Minibinder substitutions against a Spirosoma META domain-containing protein

The surface that the binder covers on this target, a META domain-containing protein from Spirosoma, has two main parts. One is an exposed strand with its flanking loops and a neighboring helix. The other is a helical stretch near the N terminus, where hydrophobic side chains sit among arginines. The binder is a 77-residue minibinder. All structures and outcomes here are predictions from models, and none has been checked by experiment.

Target sequence: MNRLTVMRQFLLSTVVGLALMGCTQNQVDPADQAPSATIQAMRASFGSLEGNWLLSNYKHSPLPASQQNRATLVLTKQADDALQLGGRSFINHYGGSFSLDETKGLLVSTDPLISTKMGGSTEDMQAETTYYNLLTKVTYFELPSDGQLELYTGPKEDRDTEVLYFTKK

Starting binder sequence: MKYFEGKKLIARVTIGGSIFDIYEDPKNPEFPIVTYDHKTNIAVEMLRKDAEEFVKEAKKVAKEEGLKFKYEVFDNN

Predicted complex (target, then binder):
């Protein structure tokens, strides 16, 4: 994959909004002044997010088998309300942080998601772009069982909310 | 944002509804340029030549897609 293809793919995915990035917008209600029951549950279990996780699938946009269990998410406690996040996506290494906000839920912090810039196949670059865009929209989490993590990109009760499924590495 | 502390904003690309800021990072000699997408809050660390290619491709994509293109350079050196 040459540099021109990488830059063009990046620009088309971000600027034009290609269909693979066109997940239905899910609204998080910012006007809610009291935390929902979901947000209160997140506070109780936030520290249990620490660990090394593998992206297994999405709820609405299934990963092909060749892409399952490739992207890693490494979560490390930085504060009572903050986790350092990192890992390797489909091509690039990345870093960032999650903040826990009392009224808005789990957020990627105001600092950006940071990525290296390596090229790969068209399929892997699209998978990586999708992963980053979903990761930056995360607002809630659940730990439904030991070794299983779900990251929600919108309201849990909205059936159209995309969910990232992880298994503990 | 703490990530941008110590980095110098050197350029901005506006293409359609998207705004990308280009920073120089004197503390990172391996990847001295950061391209930041305001729409997604994603920062990509890259070589200077990668940023030059980004700007060229953005202008080309804008022409092909019929989008407004603006390139601003903030250079005091």
């Amino acid at each position: 994959m040459n540099r021109l293809t990488v830059m063009r793919q990046f620009l088309l995915s971000t600027v034009v909004g290609l269909a693979l990035m066109g997940c239905t917008q899910n609204q998080v209600d910012p006007a809610d002044q009291a935390p929902s029951a979901t947000i209160q549950a997140m506070r109780a279990s936030f520290g249990s997010l620490e660990g090394n996780w593998l992206l297994s699938n999405y709820k609405h946009s299934p990963l092909p088998a060749s892409q399952q269990n490739r992207a890693t998410l490494v979560l490390t406690k930085q504060a009572d309300d903050a986790l350092q996040l990192g890992g390797r996506s489909f091509i690039n290494h990345y870093g960032g942080s999650f903040s826990l906000d009392e009224t808005k839920g789990l957020l990627v912090s105001t600092d950006p998601l940071i990525s290296t810039k390596m090229g790969g196949s068209t399929e892997d670059m699209q998978a990586e772009t999708t992963y980053y865009n979903l990761l930056t929209k995360v607002t809630y989490f659940e730990l439904p069982s030991d070794g299983q993590l779900e990251l929600y990109t919108g309201p849990k009760e909205d059936r159209d909310t995309e969910v990232l499924y992880f298994t503990k590495k | 944002m703490k990530y941008f502390e110590g980095k110098k904003l050197i350029a901005r690309v506006t293409i359609g509804g998207s705004i990308f800021d280009i920073y120089e990072d004197p503390k990172n000699p391996e990847f001295p340029i950061v391209t930041y997408d305001h729409k997604t809050n994603i920062a990509v660390e890259m070589l200077r030549k990668d940023a030059e290619e980004f700007v060229k491709e953005a202008k080309k994509v804008a022409k092909e897609e019929g989008l407004k293109f603006k390139y601003e350079v903030f250079d005091n050196n």

In the starting design, the binder's fourth strand pairs with the backbone of target Leu113 and Ser115. Its N-terminal loop lies over target Asp111 and Pro112, and its helix meets the target's N-terminal stretch. Each candidate is made from and compared with the reference, the best design so far, beginning with the starting design.

Candidate 1 has phenylalanine in place of Glu64, in the binder's helix, and is predicted to bind about as strongly as the reference. The glutamate forms a salt bridge with target Arg8, while the phenylalanine finds no lasting partner. That bridge apparently contributes little in this pose. The reference stays as it is.

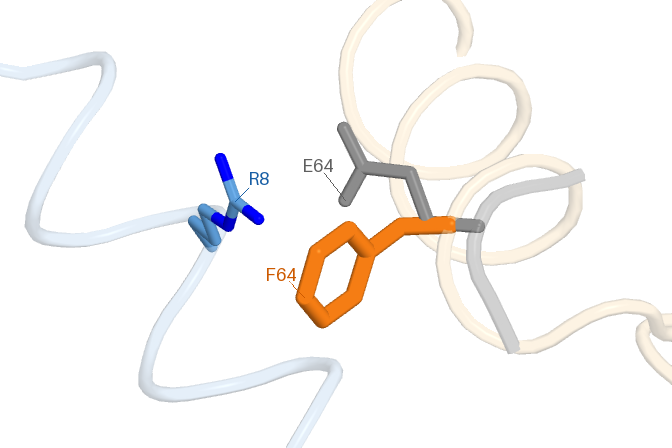
Phenylalanine in place of binder Glu64 near target Arg8, with the old side chain gray, the new one orange and target residues blue. Dashes in these pictures mark polar contacts in a single prediction; the description keeps to bonds found in a majority of the models.

Candidate 2 has valine in place of Asp50, also in the binder's helix, and as far as predicted binding goes, this is highly detrimental. The aspartate forms a salt bridge with target Arg3 and rests against target Lys117. With valine, the binder cannot be placed reliably on the target. A negative charge probably suits these basic neighbors better than a branched hydrocarbon does, and Asp50 stays.

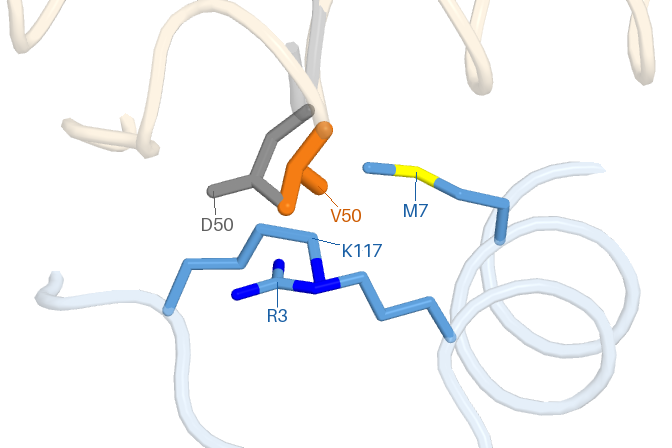
Valine in place of binder Asp50, overlaid on the reference pose, with target Arg3, Met7 and Lys117.

Candidate 3 models valine in place of Ile42, on the binder's pairing strand, and it appears to impair predicted binding. Isoleucine touches target Leu113, Tyr132 and Thr136. Valine, a carbon smaller, no longer reaches Thr136, and a new backbone hydrogen bond from binder Thr40 to that residue does not seem to compensate. The substitution is dropped.

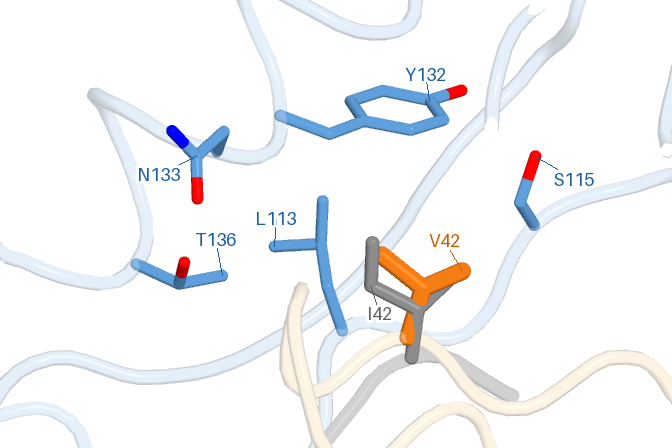
Valine in place of binder Ile42, with target Leu113, Ser115, Tyr132, Asn133 and Thr136.

Candidate 4, with isoleucine in place of Tyr3 in the binder's N-terminal loop and tryptophan in place of Glu53 in its helix, seems to hurt modeled binding. Isoleucine still lies against target Asp111, Pro112 and Ile114, but the backbone hydrogen bond to Asp111 is gone. Position 53 goes from grazing target Met7 to grazing Phe10. Binder Met1, Ala43 and Glu64 also lose their respective contacts with target Asp111, Pro112 and Arg8. Either substitution could be responsible, and neither is kept.

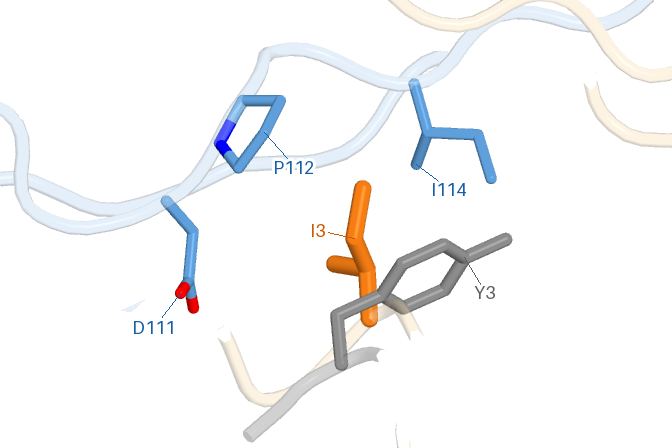
Isoleucine in place of binder Tyr3, with target Asp111, Pro112 and Ile114.

In candidate 5, aspartate in place of Glu45 together with tyrosine in place of Phe54 is very unfavorable for predicted binding. In the reference, Glu45 on the binder's pairing strand contacts target Ile114 and shares a backbone hydrogen bond with Ser115. Phe54, in the binder's helix, nestles among target Met7, Phe10 and Leu11. The candidate has no dependable pose. A shorter acid may cover Ile114 poorly, or a hydroxyl may be unwelcome among hydrophobic residues, but the effects cannot be separated. Both are discarded.

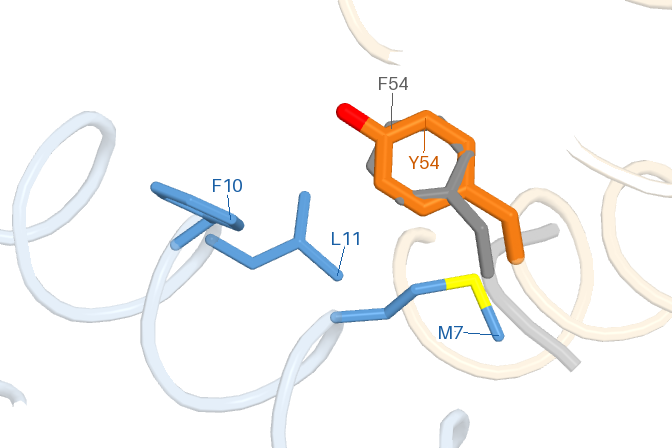
Tyrosine in place of binder Phe54, with target Met7, Phe10 and Leu11.

Candidate 6 has isoleucine in place of Phe4, in the binder's N-terminal loop, and in the model it seems to bind far less strongly than the reference. The phenylalanine lies against target Pro112, and with isoleucine the binding arrangement becomes uncertain. Aromatic faces pack well on proline rings, a fit that a branched side chain may be unable to copy. Phe4 is retained.

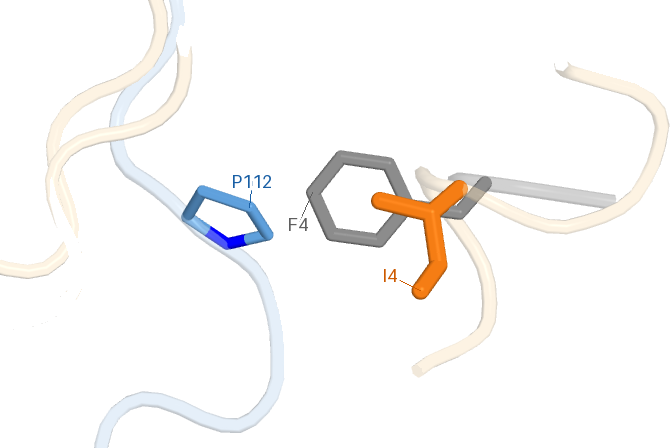
Isoleucine in place of binder Phe4, with target Pro112.

Candidate 7 has lysine in place of Asn41, at the start of the binder's pairing strand, and for computed binding this is detrimental. The backbone hydrogen bond with target Leu113 survives, but packing against target Pro112 is lost, while binder Thr40 gains a backbone hydrogen bond to target Thr136. The compact asparagine probably fits beside the proline better than a long, charged chain. The reference is unchanged.

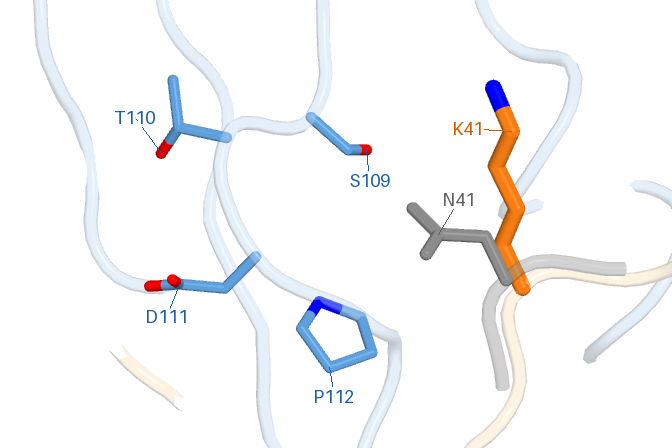
Lysine in place of binder Asn41, with target Ser109, Thr110, Asp111 and Pro112.

What is modeled in candidate 8 is tryptophan in place of Asn41, and it appears to impair binding severely. Where asparagine engages target Pro112 and Leu113, tryptophan yields no trustworthy arrangement to inspect. Taken with the lysine result, this suggests limited room for large side chains here. Asn41 stays.

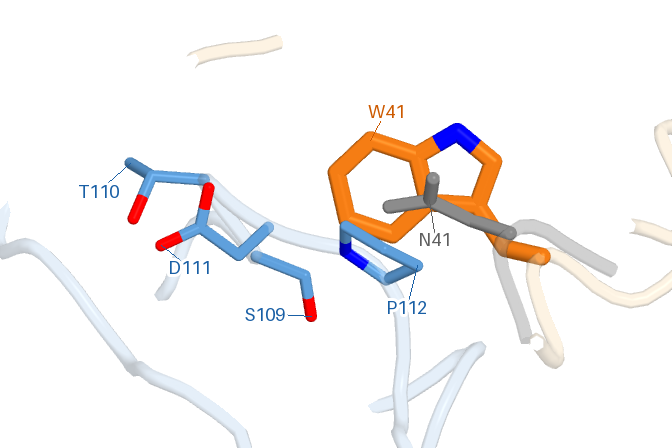
Tryptophan in place of binder Asn41, with target Ser109, Thr110, Asp111 and Pro112.

Candidate 9, with valine in place of Ile15 on the binder's first strand, seems neutral for predicted binding. Both side chains touch target Val15. Binder Ser18 picks up a contact with that same residue, while binder Met46 loses its contact with target Lys117. A slightly smaller hydrophobic residue appears adequate in this pose, but the reference keeps Ile15.

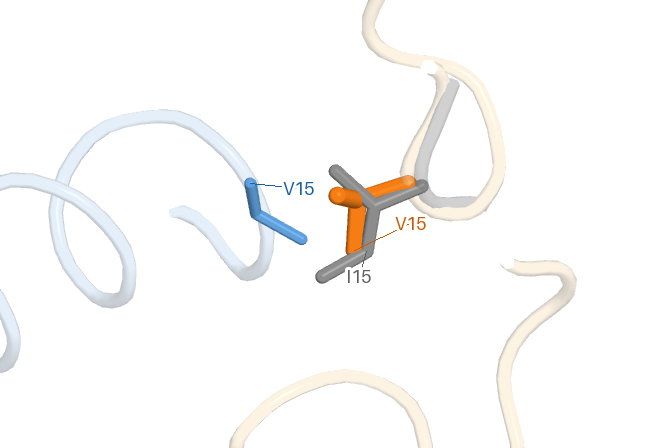
Valine in place of binder Ile15, with target Val15.

In candidate 10, aspartate in place of Glu53, in the binder's helix, is neutral for computed binding. The glutamate only brushes target Met7, and the aspartate settles against target Leu4. The charge is conserved and neither acid forms a salt bridge with the target, which may be why length matters little. The substitution is not carried forward.

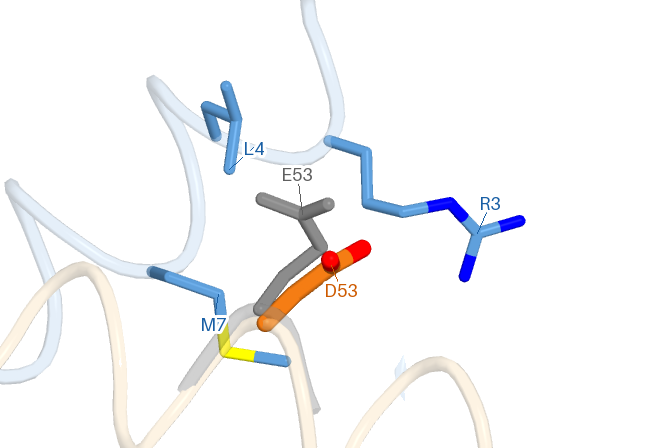
Aspartate in place of binder Glu53, with target Arg3, Leu4 and Met7.

Candidate 11 has aspartate in place of Glu65, further along the binder's helix, and is predicted to bind more strongly than the reference. The glutamate lies against target Val16, whereas the aspartate meets target Arg3, a more natural partner for an acid. Binder Ile15, Phe54 and Glu57 lose their respective contacts with target Val15, Phe10 and Met7. Such scattered changes suggest that the target's N-terminal stretch sits differently on the binder, so the gain may reflect the whole rearrangement. This candidate becomes the reference.

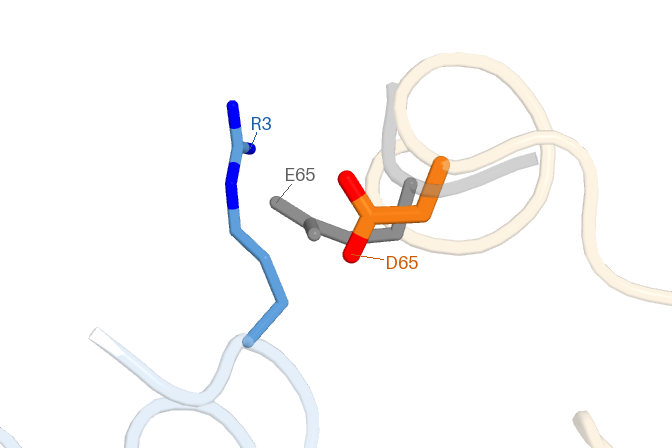
Aspartate in place of binder Glu65, with target Arg3 and the previous binder overlaid on the new pose.

Candidate 12 has glutamate in place of Lys39 and methionine in place of Glu45, and as far as predicted binding goes, the pair is beneficial. In the binder loop before the pairing strand, Lys39 holds a positive charge close to target Arg8, and glutamate turns that likely repulsion into a salt bridge. On the strand, methionine keeps the contact with target Ile114 and the backbone bond with Ser115, and its flexible, nonpolar chain also reaches Thr116. Both changes are plausible contributors, though neither is tested alone. Both join Asp65 in the new reference.

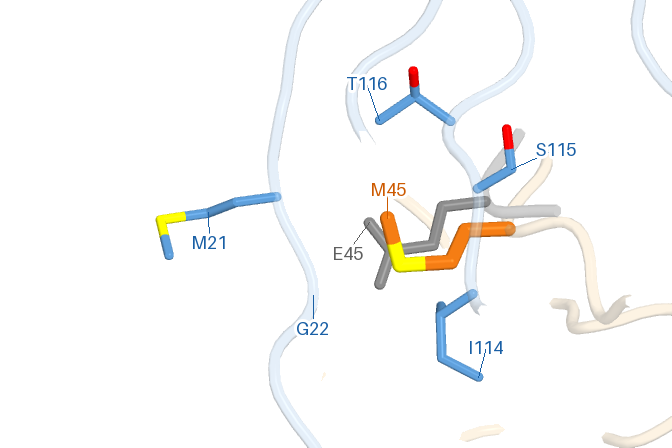
Methionine in place of binder Glu45, with target Met21, Gly22, Ile114, Ser115 and Thr116.

Candidate 13 models serine in place of Ala62 and lysine in place of Glu64, both in the binder's helix, and appears to leave predicted binding about the same. Position 62 has no persistent target contact either way. At position 64, a salt bridge with target Arg3 gives way to a contact between like charges. That would ordinarily be a penalty, so the contacts do not explain the result. Neither substitution is adopted.

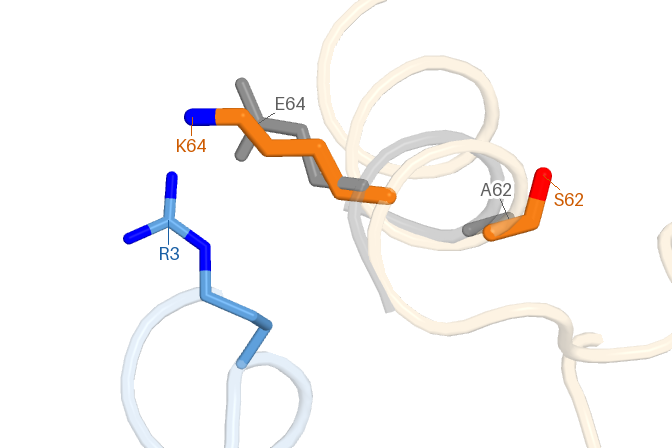
Lysine in place of binder Glu64 and serine in place of binder Ala62, with target Arg3.

Candidate 14, with lysine in place of Glu39 and glutamine in place of Val44, seems to hurt computed binding. The restored lysine loses the salt bridge with target Arg8 and only skims target Leu18 and Ala19. On the binder's pairing strand, Val44 contacts target Leu11, Leu12 and Lys117, while the polar glutamine keeps Lys117 and trades the leucines for Phe10. Binder Ile42 gains a contact with target Thr136. The lost charge pair, the lost leucine packing or both could account for the decline, and the reference stands.

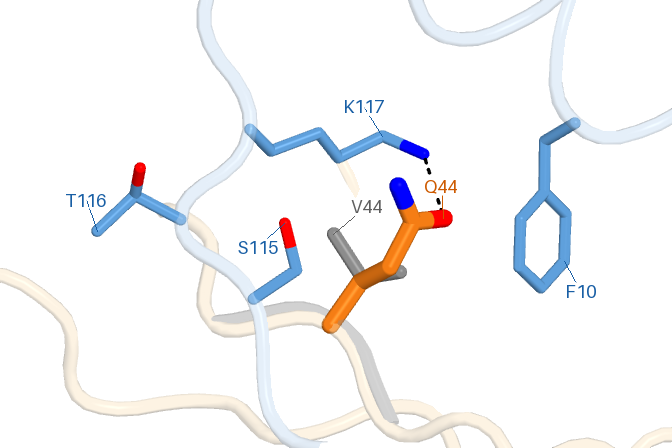
Glutamine in place of binder Val44, with target Phe10, Ser115, Thr116 and Lys117 and the reference binder overlaid on the new pose.

In candidate 15, isoleucine in place of Thr35 together with leucine in place of Met46 is strongly unfavorable for modeled binding. Thr35, on the binder's third strand, touches target Leu11, but isoleucine there makes no consistent contact. Leucine on the pairing strand preserves the methionine's contact with target Lys117. Elsewhere, binder Val44 loses target Leu12, and binder Glu64 loses its bridge to target Arg3. Altered side-chain shapes may unsettle the target's N-terminal helix, though the blame cannot be divided. Both substitutions are dropped.

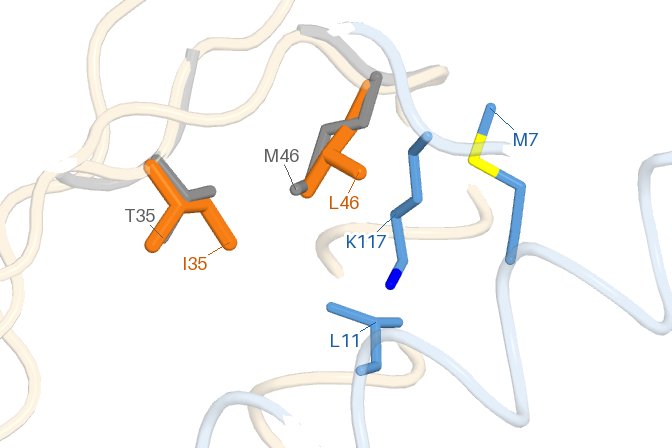
Leucine in place of binder Met46 and isoleucine in place of binder Thr35, with target Met7, Leu11 and Lys117 and the reference binder overlaid on the new pose.

Candidate 16 has valine in place of Phe31 and tyrosine in place of Met45, and is expected to bind far less strongly than the reference. Phe31, in a binder loop, has no stable target contact, while Met45 covers target Ile114 and Thr116 and pairs with the backbone of Ser115. No reliable complex emerges for the candidate. The rigid tyrosine may fit poorly along the strand, or Phe31 may support the binder's own fold. Neither substitution is kept.

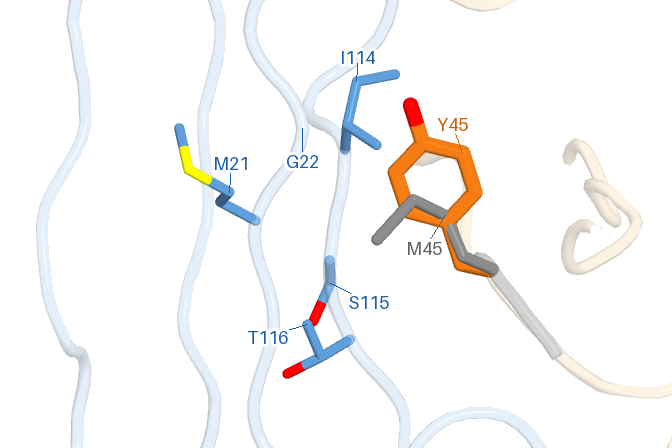
Tyrosine in place of binder Met45, overlaid on the reference pose, with target Met21, Gly22, Ile114, Ser115 and Thr116.

The best design overall is candidate 12, which carries glutamate in place of Lys39, methionine in place of Glu45 and aspartate in place of Glu65. It is predicted to bind far better than the starting design, and its interface is modeled with confidence.

Final binder sequence: MKYFEGKKLIARVTIGGSIFDIYEDPKNPEFPIVTYDHETNIAVMMLRKDAEEFVKEAKKVAKEDGLKFKYEVFDNN

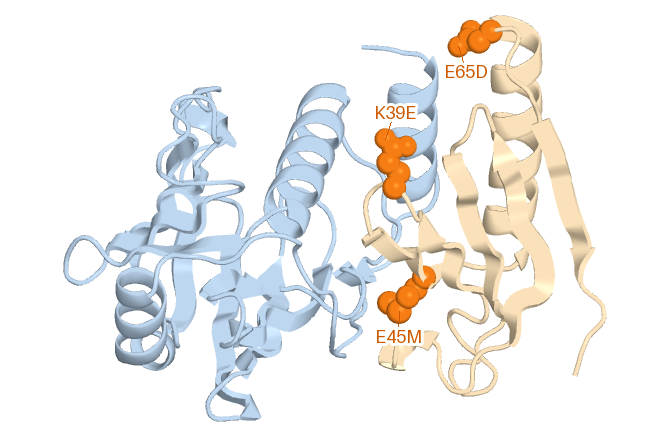
The final complex, with the target pale blue, the binder pale orange and the substituted binder side chains Glu39, Met45 and Asp65 as orange spheres.

Against this target, the predictions favor a binder strand whose positions 41, 43 and 45 pair with the backbone of target Leu113 and Ser115. The preferred side chains along it are a compact asparagine at 41 and isoleucine over valine at 42. Nonpolar Val44 and Met45 are also favored, though only on evidence from paired substitutions. Binder Tyr3, Phe4 and Tyr36 gather aromatic rings around target Pro112, with the clearest support for Phe4.

Along the target's N-terminal helix, the predictions favor hydrophobic packing bordered by acids. Binder Phe20 and Phe54 cover target Met7 and Leu11, joined by binder Ile15 and Thr35. Binder Asp37 and Glu39 form salt bridges with target Arg8, binder Asp65 forms one with target Arg3, and binder Asp50 lies against target Lys117. Not every salt bridge appears necessary, since position 64 gives up its own with little effect, and positions 15, 53 and 62 tolerate the conservative changes tried.

The predictions argue against large residues at binder position 41, loss of the ring at 4 and a hydrophobic replacement for the acid at 50. With less certainty, because each comes with a second substitution, they also discourage lysine at 39, glutamine at 44, aspartate or tyrosine at 45, tyrosine at 54, and isoleucine at 35 combined with leucine at 46.